Editing a nanobody against a WXG100 protein

The target is a Eubacteriales member of the family known as proteins of 100 residues with WXG, possibly a single domain of it: MADIVYRFEEMKTAAAQIEDIAARYKAASETFQKDFADAASGWEGASKDKLSAFVQGPVNEYMGTTVPGIVTALAELIKANAEQMEKADQQIADNIPSQL

The starting nanobody, numbered sequentially along its chain: EVQLLESGGGEVQPGGSLRLSCAASGFTFSSSSMSWYRQAPGKQREWVSVIYTSGETQYAESVKGRFTISRDNAKNTLYLQMSSLRAEDTAVYYCAKYRYSSSGSDRQYWGQGTLVTVKP

Computed backbone of the complex, before any changes:
Amino acid sequence: MADIVYRFEEMKTAAAQIEDIAARYKAASETFQKDFADAASGWEGASKDKLSAFVQGPVNEYMGTTVPGIVTALAELIKANAEQMEKADQQIADNIPSQL
Amino acid sequence: EVQLLESGGGEVQPGGSLRLSCAASGFTFSSSSMSWYRQAPGKQREWVSVIYTSGETQYAESVKGRFTISRDNAKNTLYLQMSSLRAEDTAVYYCAKYRYSSSGSDRQYWGQGTLVTVKP
């Protein structure tokens, strides 16, 4: 009982840590976008326009949405499994008499 | 359903302070990383800060040292303490929570926003 409870809490903690990894990817993408825009502010010309569109479009989508989305889905899966395991354990416990 | 409701915006003089709040519901707040974004008139939305489930924080360089993000997990509330405000901080401020999307599109839950105006 106590050992099972620790395993649920460990899973929930791991899910929170994985969620934070997704958030770190998102923050890094935002920082990169800002740093790129600052570095490019002195550029003029067609090559700058094309690179900016690629960085602000596809690169931003991949780094800022796709990657953190996959990591978040993993965190949600772990959290859902921990919650289902905790519910199942409680249902079993509810059927065990505390007195004879 | 995820709901985010920002408040605390208003008008303030340069160098002034404001504290923004975001009331959250519809998800497990304590296990979610939370962010602030802002959008100035005619500009793209920009990231301001994030607070992780661990309590660790990160800030955009433009606000570092002036803004403090915090959370109260017992109240399901996210905060942004803003100080040393400047005209360029004038924007609508949004709190945000990332959501999974199988389409690969940017999927953040957003509040309605709260307006901060720093009068020159």

All structures and binding effects here are model predictions, and experiments might show something different.

What happens when the nanobody takes S33V in CDR1, T53D in CDR2, and G104K and S105T in CDR3?

Prediction: Binding diminishes, so the starting design remains the template, the base for further edits. Binder Ser33 and Thr53 both hydrogen-bond to target Asp20, while the edited CDR3 residues make no steady contact. The mutant has no reliable pose, but valine lacks a hydroxyl, and an aspartate could repel Asp20.

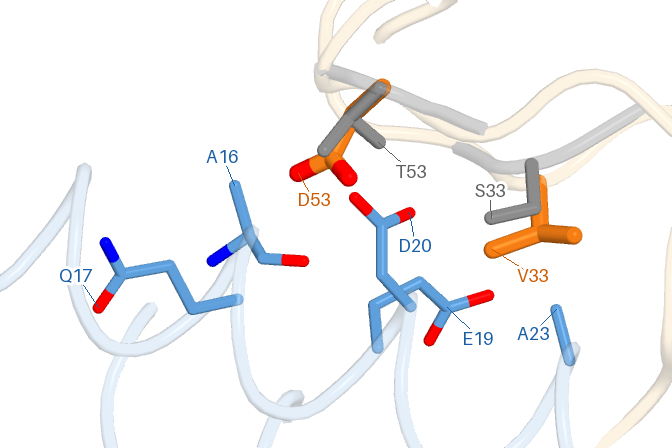
S33V and T53D near target Asp20, with old side chains gray, new ones orange and target residues blue. Dashes in these pictures mark polar contacts in a single prediction; a bond that most other predictions lack is treated as absent in the text.

How does Y52K in CDR2 fare alongside Y98S, D106Q and R107Y in CDR3?

Prediction: This set is expected to diminish binding. In the template, Tyr52 lies against target Asp20, Ala23 and Arg24, and Tyr98 against target Pro68, Gly69 and Thr72. Removing both rings probably costs packing on these helices, though the mutant's placement is uncertain.

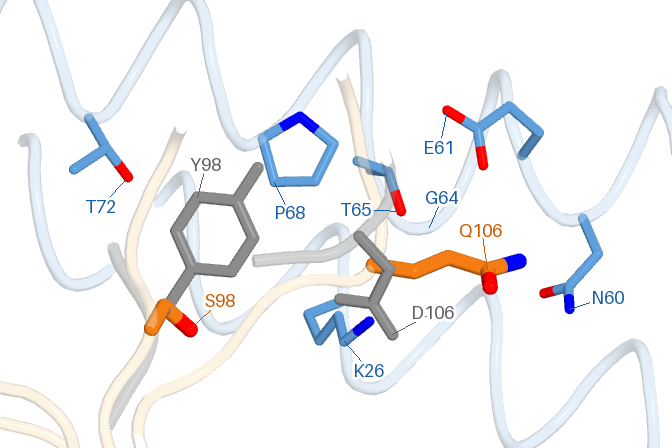
Y98S and D106Q with target Thr65, Pro68 and Thr72.

What about T53N, Y98F, Y100G and D106R?

Prediction: Binding is about the same, and the template stays. The edits alter Thr53, which bonds to target Asp20, and remove the CDR3 Tyr100 ring from target Ala73. Without a dependable pose, it is unclear why so little changes.

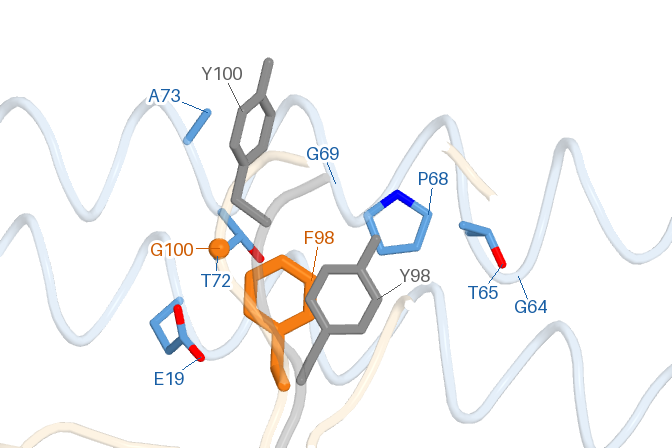
Y98F and Y100G near target Pro68, Thr72 and Ala73.

What if Y98F is paired with Q58E in CDR2?

Prediction: The pair is predicted to boost binding and joins the template. Without its hydroxyl, binder residue 98 gives up a hydrogen bond to the backbone of target Gly69 and settles against Ala23, Lys26 and Pro68. Binder Glu58 only grazes target Arg24 and Ala27. A better-seated ring or attraction to the arginine could be responsible.

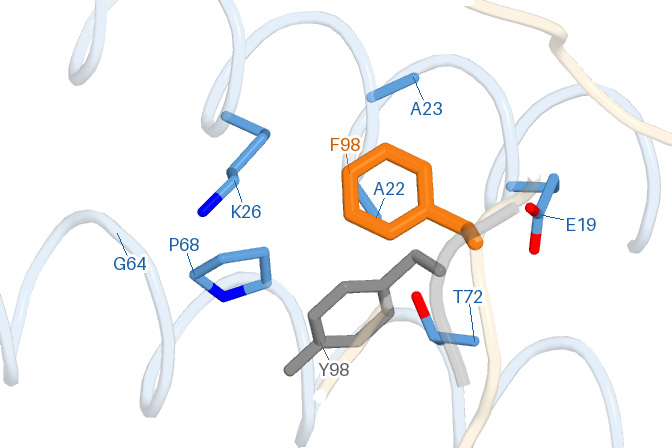
Y98F among target Ala23, Lys26 and Pro68.

What does S31D in CDR1 do alone?

Prediction: Binding is essentially unchanged, and the edit is set aside. Binder Ser31 only brushes target Glu19 and Lys79, whereas aspartate forms a salt bridge with Lys79. The cost of taking water away from both charges may cancel the benefit.

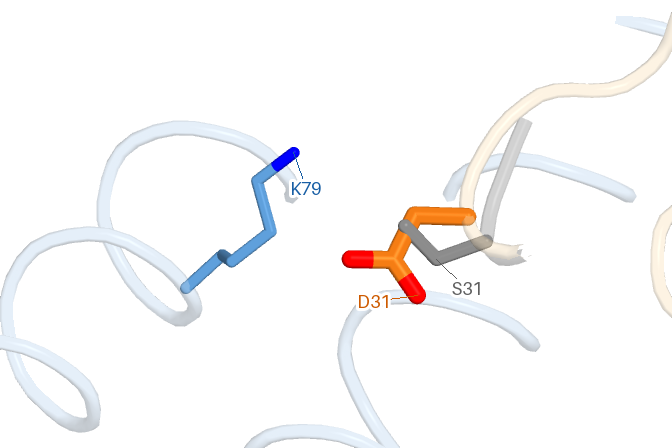
S31D beside target Lys79.

How do S31Y and Y52H work together?

Prediction: They sharply diminish modelled binding, and the mutant cannot be placed reliably. Histidine may cover target Asp20, Ala23 and Arg24 less well than tyrosine does, or the bulky ring at binder position 31 may fit poorly.

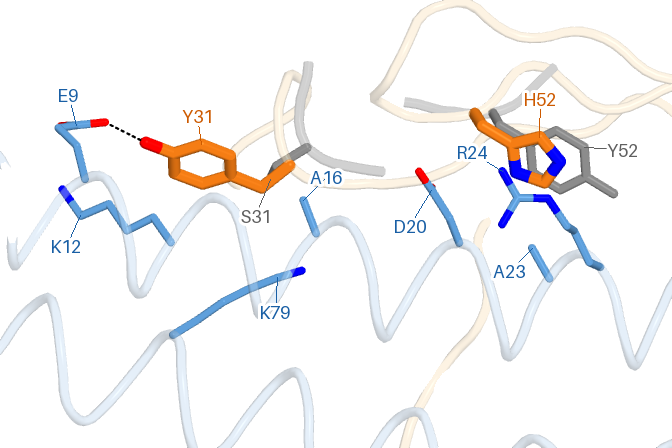
Y52H and S31Y with target Asp20, Arg24 and Lys79.

What follows from S31R and S33M, both in CDR1?

Prediction: Binding diminishes greatly. Both serines sit lightly against the target, and the new contacts are uncertain. Arginine may repel target Lys79, while methionine may be too long for the space by target Asp20 and Ala23.

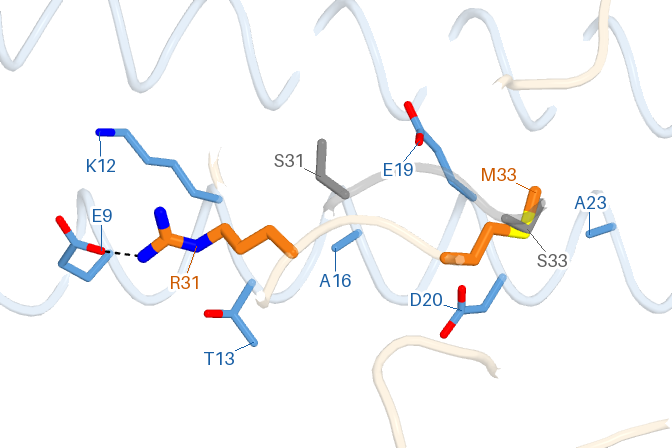
S31R and S33M near target Ala16, Glu19 and Asp20.

And S31D combined with S33A, T53S and the CDR2 edit E56D?

Prediction: Together they boost computed binding, and all four carry forward. Binder Ser53 keeps the hydrogen bonds to target Asp20, and Asp56 keeps the salt bridge to target Arg24. Asp31 now rests on target Ala16, while Ala33 makes only light contact. Salt bridges also appear from binder Glu58 to target Arg24 and from binder Lys97 to target Glu19. The shorter side chains may let the loops seat better, but no single edit can be credited.

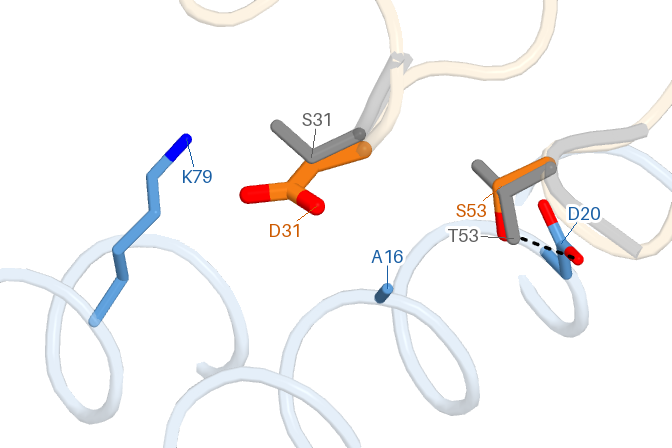
T53S and S31D with target Ala16, Asp20 and Lys79.

Does reversing a CDR3 charge with R107E matter?

Prediction: Binding holds about level, so the template is retained. Glutamate leans on target Thr65 as arginine does, and added packing between binder Tyr100 and target Glu76 brings no clear gain.

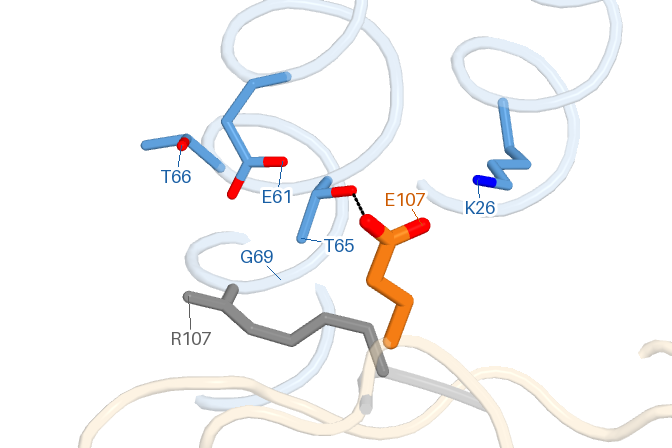
R107E beside target Thr65.

What comes of S54N in CDR2 with Y100W?

Prediction: The mutant is expected to bind far more weakly. In the template, the Ser54 backbone bonds to target Asp20, and Tyr100 rests on target Ala73. No trustworthy pose emerges, but asparagine could distort the CDR2 turn, or tryptophan could crowd the helix.

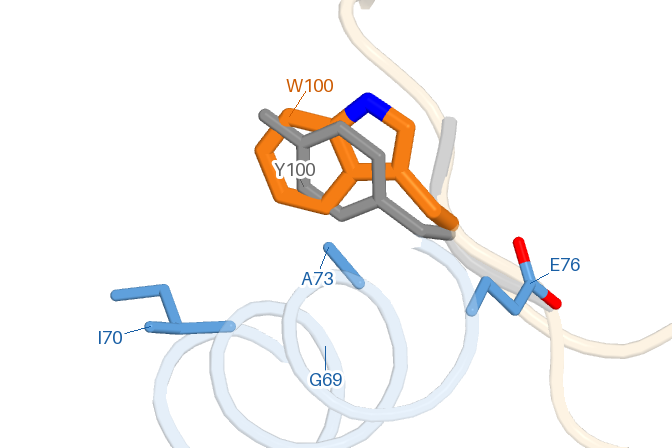
Y100W near target Ala73 and Glu76.

How does the nanobody respond to Y52Q and G104I?

Prediction: Binding is greatly diminished, with the pose unresolved. Glutamine lacks the flat ring that covers target Asp20, Ala23 and Arg24. Binder Gly104 hardly reaches target Glu61, but isoleucine there could restrict the shape of CDR3.

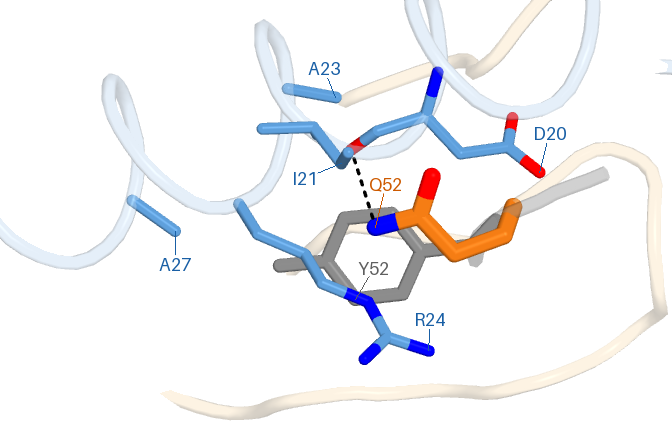
Y52Q beside target Asp20, Ala23 and Arg24.

What does R107N do by itself?

Prediction: Little changes in binding, and Arg107 stays. Asparagine keeps the packing on target Thr65 and adds a hydrogen bond to its backbone, perhaps merely replacing a bond to water.

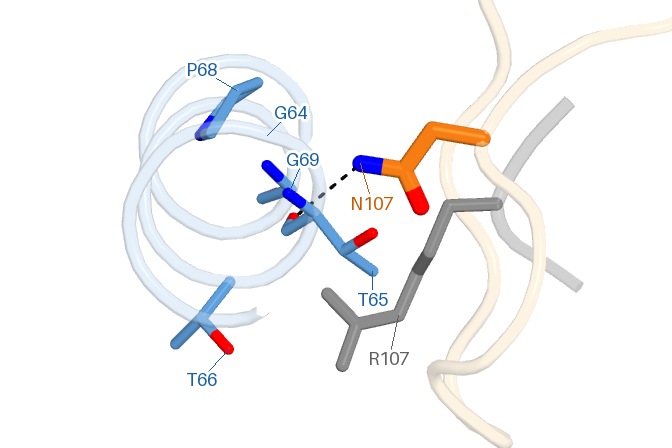
R107N near target Thr65.

What is the effect of Y52R, S54R, F98V and R107F?

Prediction: These edits strongly diminish modelled binding. The new arrangement is uncertain, but the mutant loses the rings that cover target Ala23 and Pro68, and its new CDR2 arginines may repel target Arg24.

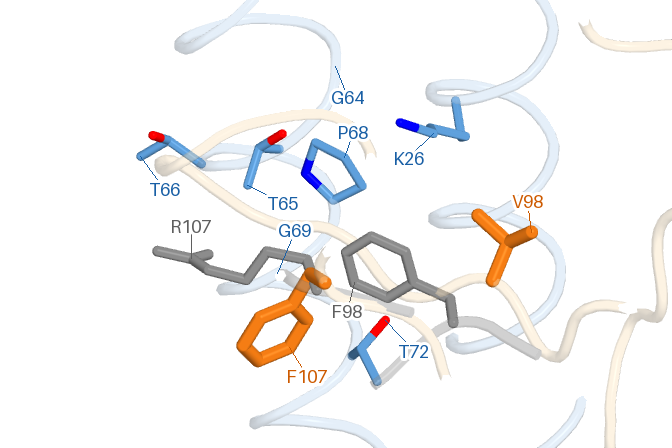
F98V and R107F with target Thr65, Pro68 and Thr72.

And Y52V with F98M, R107A and Q108E in CDR3?

Prediction: Binding again diminishes steeply, and no pose is convincing. Binder Gln108 only skims target Lys26, so losing Tyr52 and Phe98 seems the likelier cause. Their replacements are hydrophobic, which suggests that ring shape matters too.

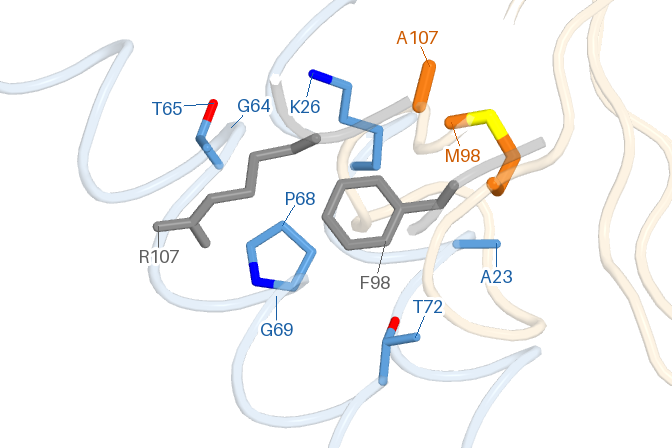
F98M and R107A near target Lys26, Thr65 and Pro68.

Where do E58T and Y100P lead?

Prediction: The pair greatly diminishes computed binding. Threonine cannot reproduce the salt bridge to target Arg24. Proline removes the aromatic ring from target Ala73 and constrains the CDR3 backbone. Either could matter, and the mutant's contacts are unknown.

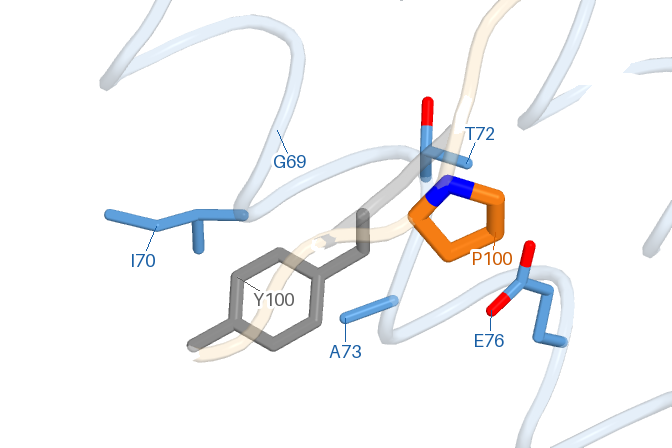
Y100P beside target Thr72, Ala73 and Glu76.

What happens with R99S in CDR3?

Prediction: This edit is predicted to boost binding greatly, and the mutant becomes the template. Binder Arg99 has no steady partner on the target, whereas serine hydrogen-bonds to target Glu76. Although arginine has the complementary charge, the small hydroxyl side chain probably lets the loop approach the helix more closely.

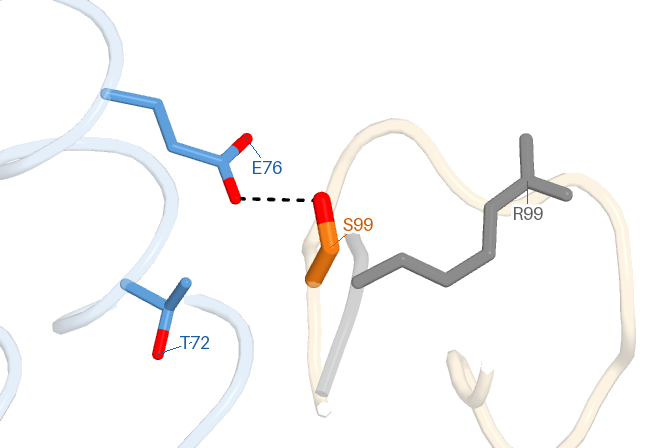
R99S with target Thr72 and Glu76.

How does E58Y fare alone?

Prediction: Binding diminishes sharply, and the pose becomes uncertain. In this template Glu58 only grazes target Arg24 and Ala27, so its contacts do not explain the size of the loss. Lost charge attraction or added bulk may contribute.

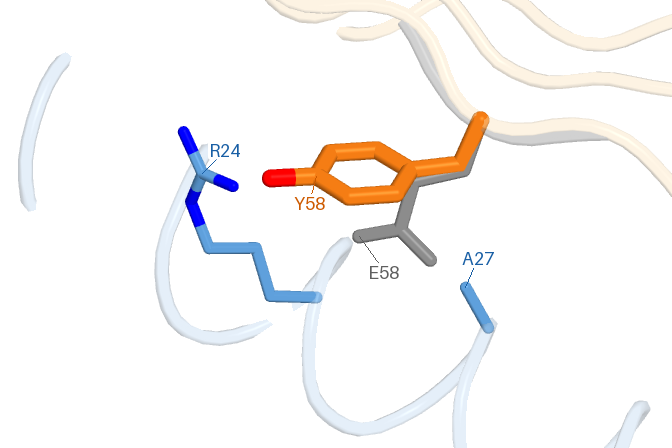
E58Y near target Arg24 and Ala27.

What if D31S, A33S, E58Q and F98Y restore the starting residues at those positions?

Prediction: The reversions greatly diminish binding, so the template stands. Binder Ser33 gains a hydrogen bond to target Asp20, and Tyr98 bonds to the backbone of target Thr65 and Gly69. However, target Lys79 trades its salt bridge with binder Asp31 for a hydrogen bond and loses its bond to binder Thr28. The added hydrogen bonds apparently fail to repay what is lost.

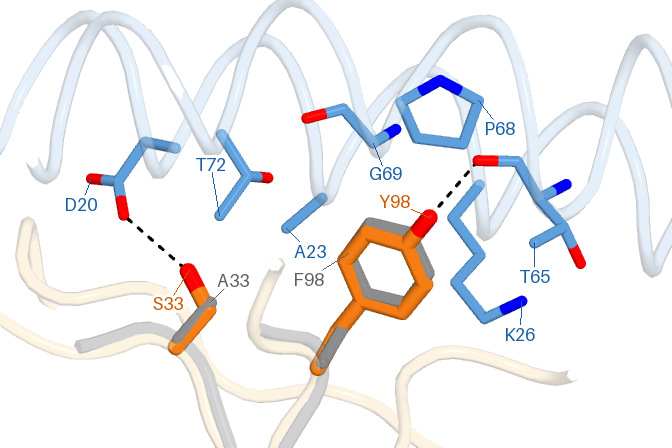
F98Y and A33S with target Asp20, Thr65 and Gly69.

The best design carries S31D, S33A, T53S, E56D, Q58E, Y98F and R99S, and is predicted to bind far better than the start: EVQLLESGGGEVQPGGSLRLSCAASGFTFSDSAMSWYRQAPGKQREWVSVIYSSGDTEYAESVKGRFTISRDNAKNTLYLQMSSLRAEDTAVYYCAKFSYSSSGSDRQYWGQGTLVTVKP

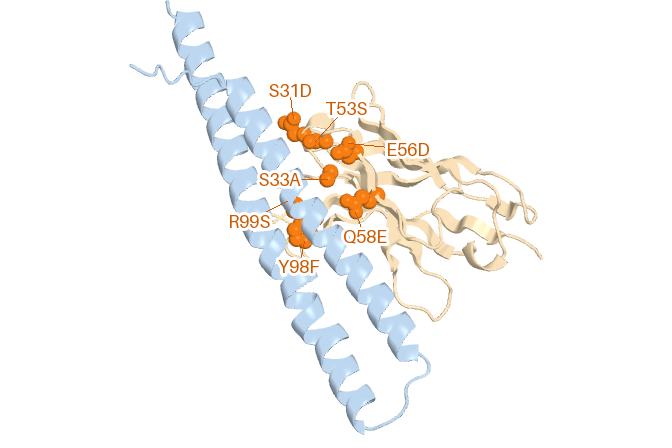
The final complex, with the target pale blue, the binder pale orange and side chains that differ from the start as orange spheres.

Against this helical surface, the predictions favor aromatic rings at binder positions 52 and 98: tyrosine over target Asp20, Ala23 and Arg24, and phenylalanine against target Lys26 and the stretch from Thr65 to Thr72. Framework Tyr37 and Trp47, never edited, add packing around target Glu30.

They also favor small polar residues facing the target's acids, with Ser53 and the Ser54 backbone bonding to target Asp20. Ser99, the clearest single gain, bonds to target Glu76, as do the backbones of binder Tyr100 and Ser101. Complementary charges complete the interface: binder Asp31, Asp56 and Lys97 pair with target Lys79, Arg24 and Glu19, respectively, and binder Glu58 lies near Arg24. Binder position 107 tolerates arginine, glutamate or asparagine.

The predictions argue against tyrosine at binder position 58. Less directly, because the edits come in groups, they also argue against replacing Tyr52, putting a nonaromatic residue at 98, adding bulky side chains at 31, 33 or 54, and placing tryptophan or proline at 100.